User: The target is the glycosyl transferase family 3 N-terminal domain-containing protein from unclassified candidate division NC10: MEENGIVELTRDEIVEMIERGAKHRLNMSARQLVEAYRSGRLENPGAVADLLAFASLLLESDPLFVPA
The starting antibody Fv, numbered sequentially along each chain, is: VH: QVQLQESGPGLVKPSETLSLTCTVSGGSGSATFSYWGWIRQPPGKGLEWIGSIDSSGSTNYNPSLKSRVTISVDTSKNQFSLKMNSMTAADTAVYYCARRELDIWKSGGKYFVRIEDYWGQGTLVTVSS VL: QSALTQPPSVSGAPGQRVAISCTGSSAIVDFGLGWHWYQQLPRTAPKLLIYGGSTRPSGVPDRFSGSQSGTSASLVITGLQPEDEADYFCQSLDFNSNAWVFGTGTKVTVL

The two are predicted to dock like this:
């Protein structure tokens, strides 16, 4: 029926992807990445555009976006 | 259906610049995120990723090739291109363009990804004097 | 040289099962999408066979299956057929460069 199957991910898997990518590419936590992006302080958001696309799926109330 | 076609010279002299173009037709615009990439394969050997440009315009290059590679996109023509400077005999290979599309969505408290992968037929580039 | 190691070749008779391993280092990251596998028939472009570790694109027979754990992945072909004779490559991402990384390739021979 479908031409491609579908991968199902959990919230934790998405966050882990973002954490690992942000840490390795920019030496940031996922929280630091999101905070830098939302405040306009992220110098090259294109370098992590894929991580930001995944982050956009999380609820705005997600712990990743909520200040401590 | 997305189709990719490589075009460019099949013969390049040592030290010259390779210039290839990939024309993309069909399947426009619905993917959440996409990559356009160049991959090469020396005759009888494995696949080597050269670099990519994503739907945000960000480029990424194989570190071993980065100093001599430029990938760019012309969205008005649905084309992306590869330029590689200082060609040597070691660069003789079949060059492929490829597009990976990711559809990403949320439903019922779960998160989903679908990948579609499209490759051109490849073009042999020989570096010879 | 390659960050993803595969056996150079495997073989089996028609109807048998073959397995292909793909082993990375701790620097290789499953970017949440899993490990991917390509089939390359002679003189043709690679074709996506498995993505996300175990997901088959439409049109890929169910005798092909994938799994992954840690820094390793496996492709299994059951009911081996003559048309399965091809080169097989795994693919993932390298954490250090965020580059696509292909495995060294495995030639499957059908006896």
């Amino acid at each position: 029926m479908e031409e491609n199957g579908i991968v199902e991910l959990t919230r934790d898997e998405i966050v882990e992807m973002i954490e690992r990518g942000a840490k390795h590419r920019l030496n940031m936590s996922a929280r630091q990445l999101v905070e830098a992006y939302r405040s306009g302080r992220l110098e090259n958001p294109g370098a992590v555009a894929d991580l930001l696309a995944f982050a956009s799926l999380l609820l705005e109330s997600d712990p990743l976006f909520v200040p401590a | 259906q997305v189709q990719l076609q490589e075009s460019g010279p099949g013969l390049v002299k040592p030290s010259e610049t390779l210039s290839l173009t990939c024309t993309v037709s069909g399947g426009s615009g619905s993917a959440t995120f996409s990559y356009w990439g160049w991959i090469r394969q020396p005759p009888g050997k494995g696949l080597e990723w050269i670099g990519s440009i994503d739907s945000s315009g960000s480029t990424n290059y194989n570190p071993s090739l980065k100093s001599r590679v430029t990938i760019s996109v012309d969205t008005s023509k649905n084309q992306f291109s590869l330029k590689m400077n200082s060609m040597t005999a070691a660069d003789t290979a079949v060059y492929y363009c490829a597009r990976r599309e990711l559809d990403i969505w949320k439903s019922g408290g779960k998160y989903f990804v679908r990948i579609e992968d499209y490759w051109g037929q490849g073009t042999l580039v020989t570096v010879s004097s | 040289q390659s960050a993803l190691t595969q056996p150079p070749s495997v073989s089996g008779a028609p109807g048998q099962r073959v397995a292909i391993s793909c082993t990375g280092s701790s620097a290789i990251v499953d970017f949440g999408l899993g490990w991917h596998w390509y089939q390359q028939l002679p003189r043709t472009a690679p074709k996506l066979l498995i993505y996300g570790g175990s997901t088959r694109p439409s049109g890929v027979p169910d005798r092909f299956s994938g799994s992954q754990s840690g820094t390793s992945a496996s492709l299994v072909i059951t009911g081996l057929q003559p048309e399965d004779e091809a080169d097989y490559f795994c693919q993932s991402l390298d954490f250090n460069s965020n580059a696509w990384v292909f495995g060294t390739g495995t030639k499957v021979t059908v006896l």
Where do they meet?

Expert: Heavy CDR-H3 pairs backbones with the target's strand at V7 and L9 and reaches its helical I14, F54 and L57. The other heavy loops lie near target G46 to D50. The light chain meets the target's N-terminal loop and, on a helix, R20, H24 and R25. All structures and binding effects here come from prediction, not from laboratory measurement.

User: What does the first round, light S58→D, do?

Expert: Predicted binding is essentially unchanged. In CDR-L2, serine makes a backbone hydrogen bond with target E3, while aspartate only grazes target N4. That bond seems dispensable.

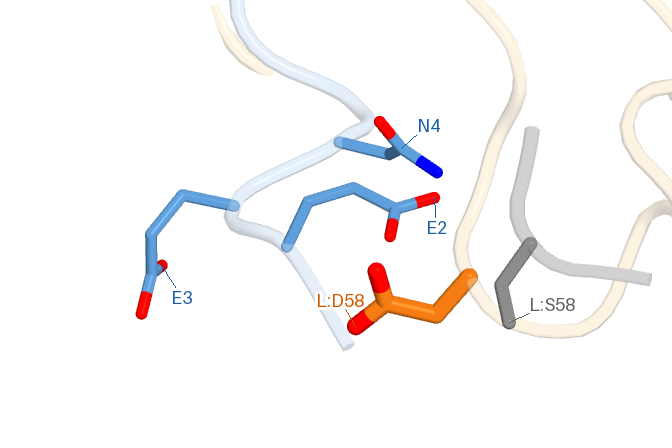
Light S58→D near target E2, E3 and N4, with the old side chain gray, the new one orange and target residues blue. Throughout, dashed lines are the polar contacts of just the one model drawn; some don't hold up in repeat predictions, and the text doesn't count them.

User: And light G32→V?

Expert: It ranks about level with the start, which stays in place. This CDR-L1 glycine hardly reaches target L9 and M17. Valine rests against target M17 and F54, but the added hydrophobic contact brings no computed benefit.

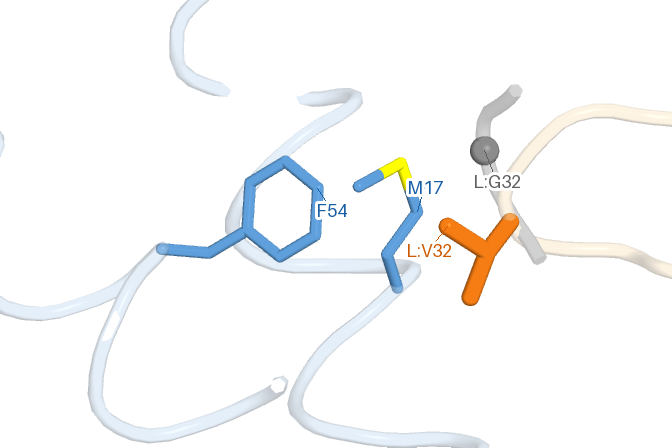
Light G32→V with target M17 and F54.

User: What about heavy S56→D/light G32→R?

Expert: The pair is computed to be neutral. Arginine forms a salt bridge with target E13 and a hydrogen bond to the E8 backbone. Heavy 56, in CDR-H2, trades faint contact with target G46 and A49 for faint contact with Y37. Light D30 gains a salt bridge to target R20 while heavy F33 loses target D50, so gains and losses may cancel.

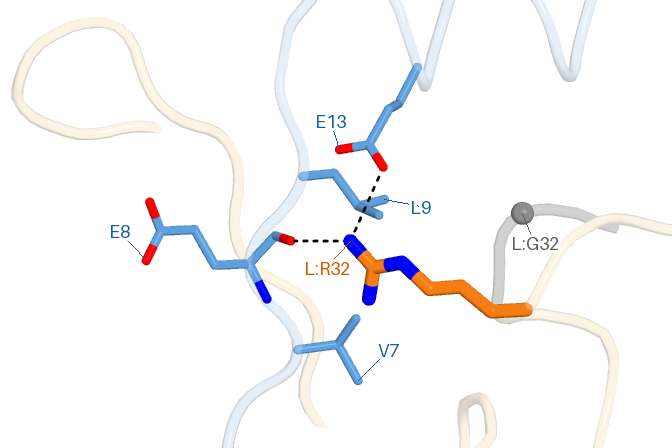
Light G32→R with target V7, E8, L9 and E13, the old binder overlaid on the new pose.

User: How does heavy W105→R/F112→I/V113→I fare?

Expert: It is predicted to diminish binding. Within CDR-H3, arginine gives up tryptophan's contact with target I6, and I112 keeps I6 but loses E8. Heavy K106 also loses its hydrogen bond to the target L57 backbone. I113 adds contact with target V7 and L9, so the lost aromatic rings are plausible causes, though neither is tested alone.

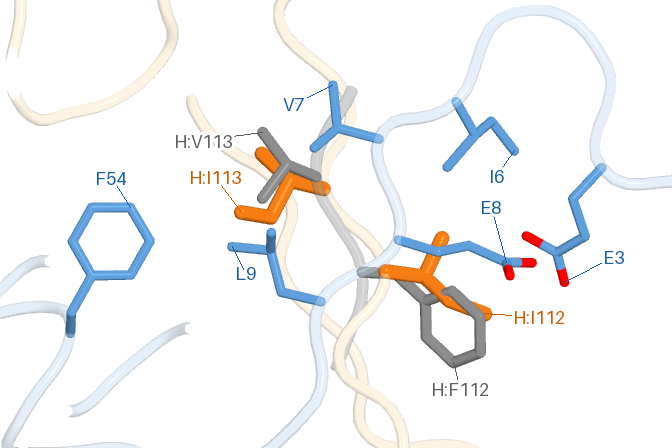
Heavy V113→I/F112→I with target E3, I6, V7, E8, L9 and F54.

User: What happens with heavy Y111→L/V113→N?

Expert: This ranks far worse, and no reliable pose emerges. Originally, Y111 lies against target L9, T10, R11, I14, L57 and L58, and V113 against F54, with both bonded to the strand's backbone. Shrinking one and making the other polar may undermine this largely hydrophobic core.

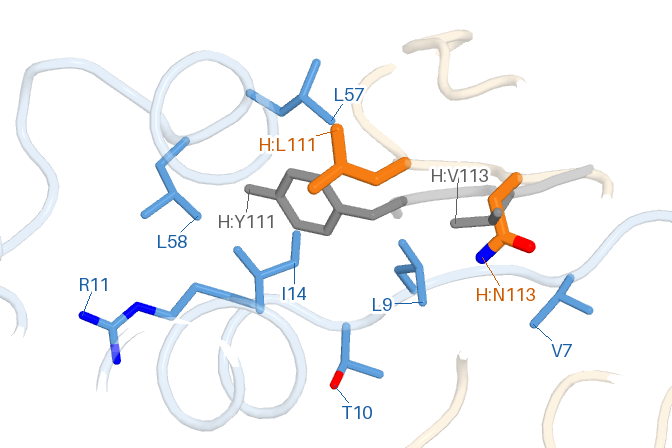
Heavy Y111→L/V113→N with target V7, L9, T10, R11, I14, L57 and L58.

User: And heavy I104→Y with light G32→N/N98→Y?

Expert: The combination is computed to be strongly unfavorable. Heavy Y104 keeps target F54 and L57 and adds A53, while light N32 has no lasting contact. In CDR-L3, Y98 still touches target R25 but loses asparagine's hydrogen bond. Crowding or that lost bond could contribute, but the contacts do not readily explain so large a drop.

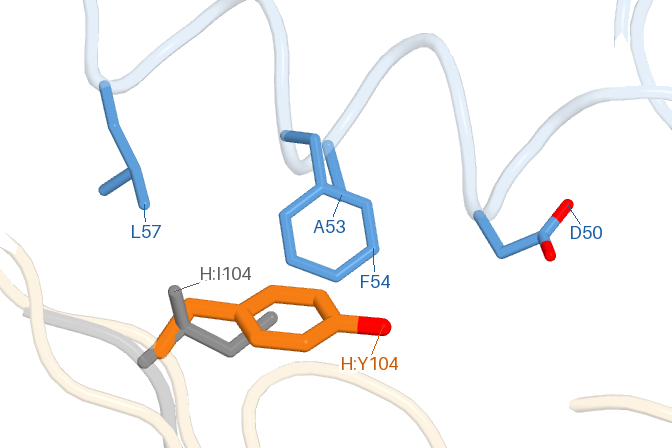
Heavy I104→Y with target D50, A53, F54 and L57.

User: What about heavy V113→Y alone?

Expert: It is predicted to boost binding and becomes the best design so far. Tyrosine keeps the backbone bond with target V7 and the F54 contact, and also lies against V7 and L9. Its ring probably covers this hydrophobic patch more fully. Isoleucine reaches the same residues, but its accompanying changes obscure its effect.

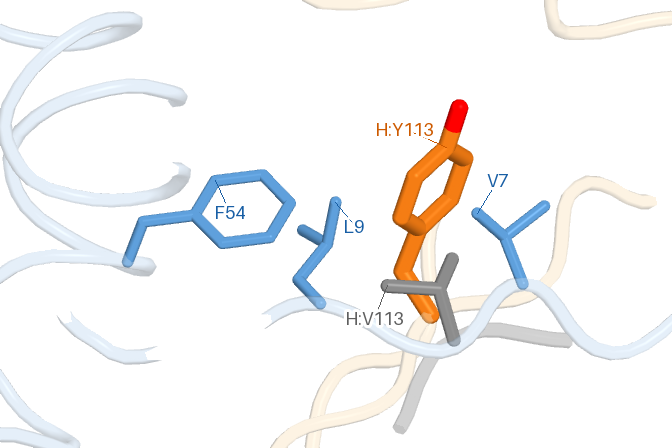
Heavy V113→Y with target V7, L9 and F54.

User: On that design, what does heavy D54→N/K106→R do?

Expert: It ranks better, and both changes carry forward. In CDR-H2, aspartate only brushes target G46, whereas asparagine can donate a hydrogen bond and makes one to that backbone. Arginine retains lysine's bond to the target L57 backbone and adds contact with L59. Either could be responsible, and the gain comes despite heavy Y113 losing target F54.

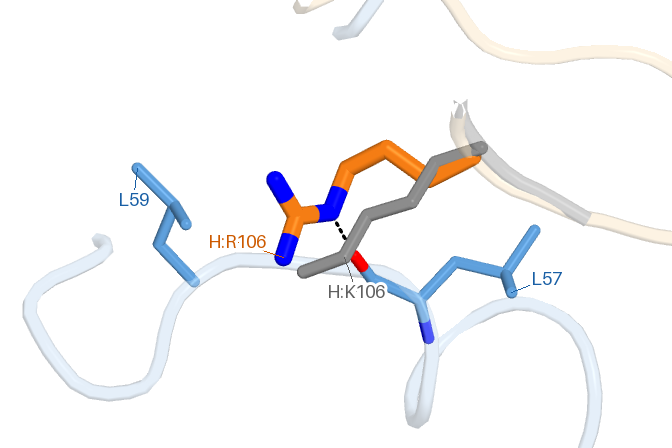
Heavy K106→R with target L57 and L59.

User: And heavy E116→K?

Expert: Predicted binding holds steady, so the change is not kept. This CDR-H3 glutamate skims target N4, while lysine forms a salt bridge with target E3. A charge pair on a likely exposed loop may add little.

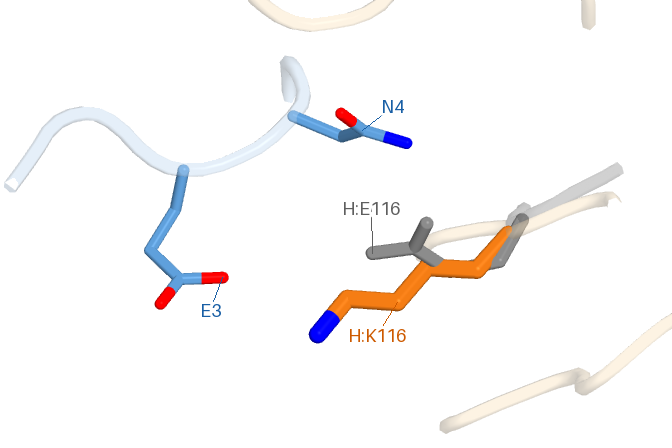
Heavy E116→K with target E3 and N4.

User: How about light F95→Y?

Expert: It ties with the best design so far and is set aside. Both rings sit against target R20 and H24 from CDR-L3. Tyrosine adds a hydrogen bond to R20, with no evident payoff.

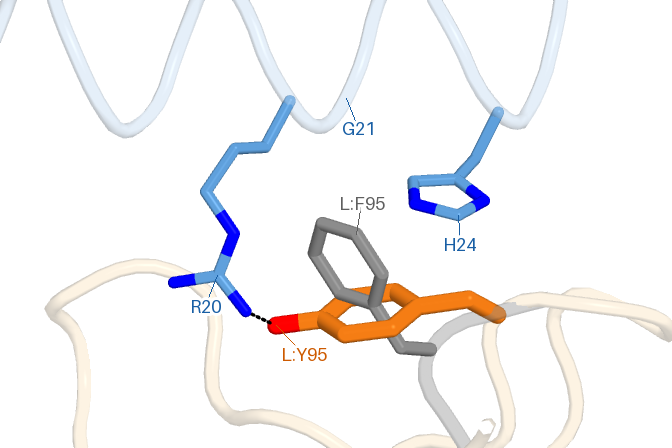
Light F95→Y with target R20, G21 and H24.

User: What does heavy N54→V/I115→Y do?

Expert: The pair is computed to be unfavorable. Valine touches target A49 but cannot make asparagine's hydrogen bond to G46. In CDR-H3, Y115 loses isoleucine's backbone bond to target N4 and only grazes D50. Heavy F33 and S58 also lose target D50 and G46, suggesting that this edge loosens.

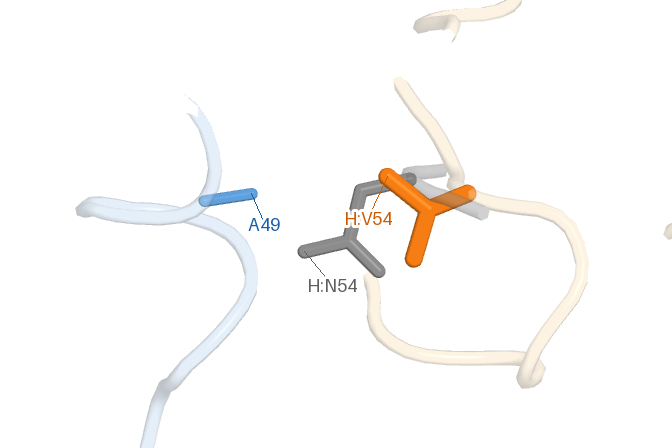
Heavy N54→V with target A49, the old binder overlaid on the new pose.

User: And heavy F112→K with light P57→S/S58→R?

Expert: There is no appreciable shift in rank, and none is kept. Heavy K112 still lies along target I6 and E8, so a long chain may substitute for the ring. Light 57 stays marginal near target N4. Light R58 keeps serine's hydrogen bonds, by now to target E2 and N4, and rests more against N4.

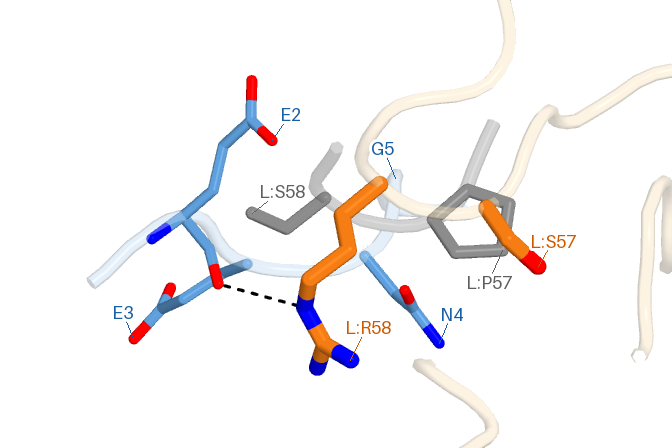
Light S58→R/P57→S with target E2, E3, N4 and G5.

User: What about heavy T32→W with light F95→Y?

Expert: Together they are predicted to diminish binding. In CDR-H1, threonine scarcely meets target A53, while tryptophan covers A53, F54 and L57, and heavy I104 loses A53. Light Y95 keeps target R20 and H24. Since that change is neutral alone, tryptophan is the likelier cause, perhaps by crowding I104.

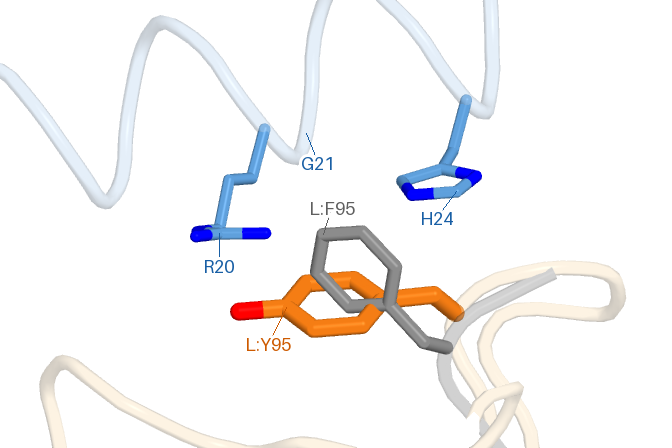
Light F95→Y with target R20, G21 and H24.

User: And heavy F33→I with light D30→E/F95→Y?

Expert: This set is computed to be favorable and becomes the best design so far. Heavy I33 in CDR-H1 keeps target A49 and D50, and light Y95 keeps R20 and H24. Light 30 has no stable contact either way, and heavy L102 loses target F54. These contacts do not explain the gain.

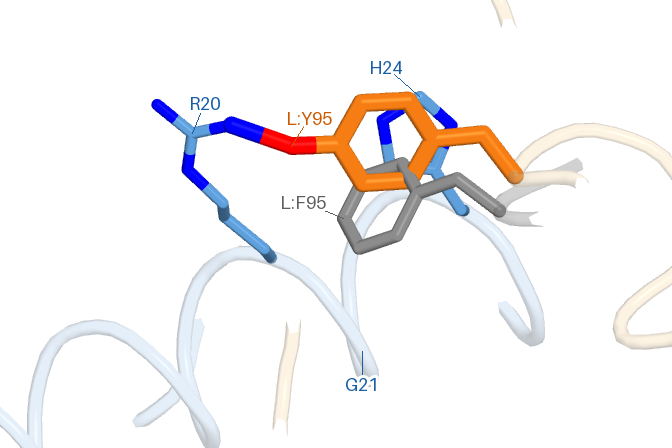
Light F95→Y with target R20, G21 and H24.

User: How does heavy I33→V/S56→G/Y111→S fare?

Expert: It ranks worse. S111 keeps the backbone bond with target L9 and contact with L57, but no longer rests against L9, R11, I14 or L58. V33 loses target A49, and G56 remains peripheral. The heavy N54 bond to target G46 and the heavy K110 salt bridge with target E8 also vanish. Losing the ring probably matters, though it is not isolated.

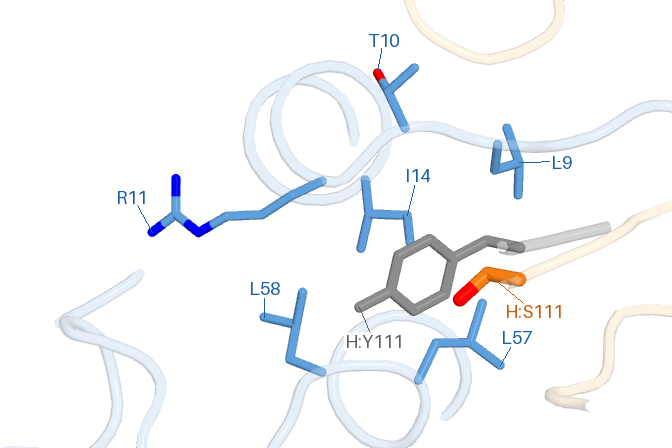
Heavy Y111→S with target L9, T10, R11, I14, L57 and L58.

User: Which design is best overall?

Expert: The one with heavy F33→I/D54→N/K106→R/V113→Y and light D30→E/F95→Y. It ranks far better than the start, with a confidently predicted interface.
Its sequence is: VH: QVQLQESGPGLVKPSETLSLTCTVSGGSGSATISYWGWIRQPPGKGLEWIGSINSSGSTNYNPSLKSRVTISVDTSKNQFSLKMNSMTAADTAVYYCARRELDIWRSGGKYFYRIEDYWGQGTLVTVSS VL: QSALTQPPSVSGAPGQRVAISCTGSSAIVEFGLGWHWYQQLPRTAPKLLIYGGSTRPSGVPDRFSGSQSGTSASLVITGLQPEDEADYFCQSLDYNSNAWVFGTGTKVTVL

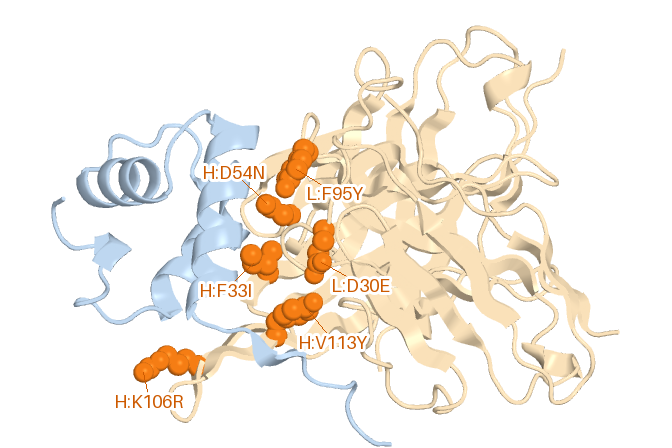
The whole final complex, target pale blue and binder pale orange, with changed side chains as orange spheres.

User: What does this target want from a binder?

Expert: The predictions favor a CDR-H3 that pairs with the target's V7 to L9 strand and covers the neighboring hydrophobic surface. Tyrosine suits heavy 111 and 113, with 113 the only gain traced to a single change. Around them, the best design keeps heavy I104 against target F54 and L57, W105 and F112 against I6, and K110 paired with E8.

At the edges, the predictions favor heavy N54 as a donor to target G46 together with R106 beside L57. Either aromatic ring serves at light 95, and light N98 is worth keeping near target R25.

Extra contacts from light 32 or 58, or a salt bridge from heavy 116, bring no predicted gain. Smaller residues at heavy 111, asparagine at 113 and bulky rings at heavy 32, 104 or 115 appear only in combinations that rank worse, so they are best avoided, though their individual effects remain uncertain.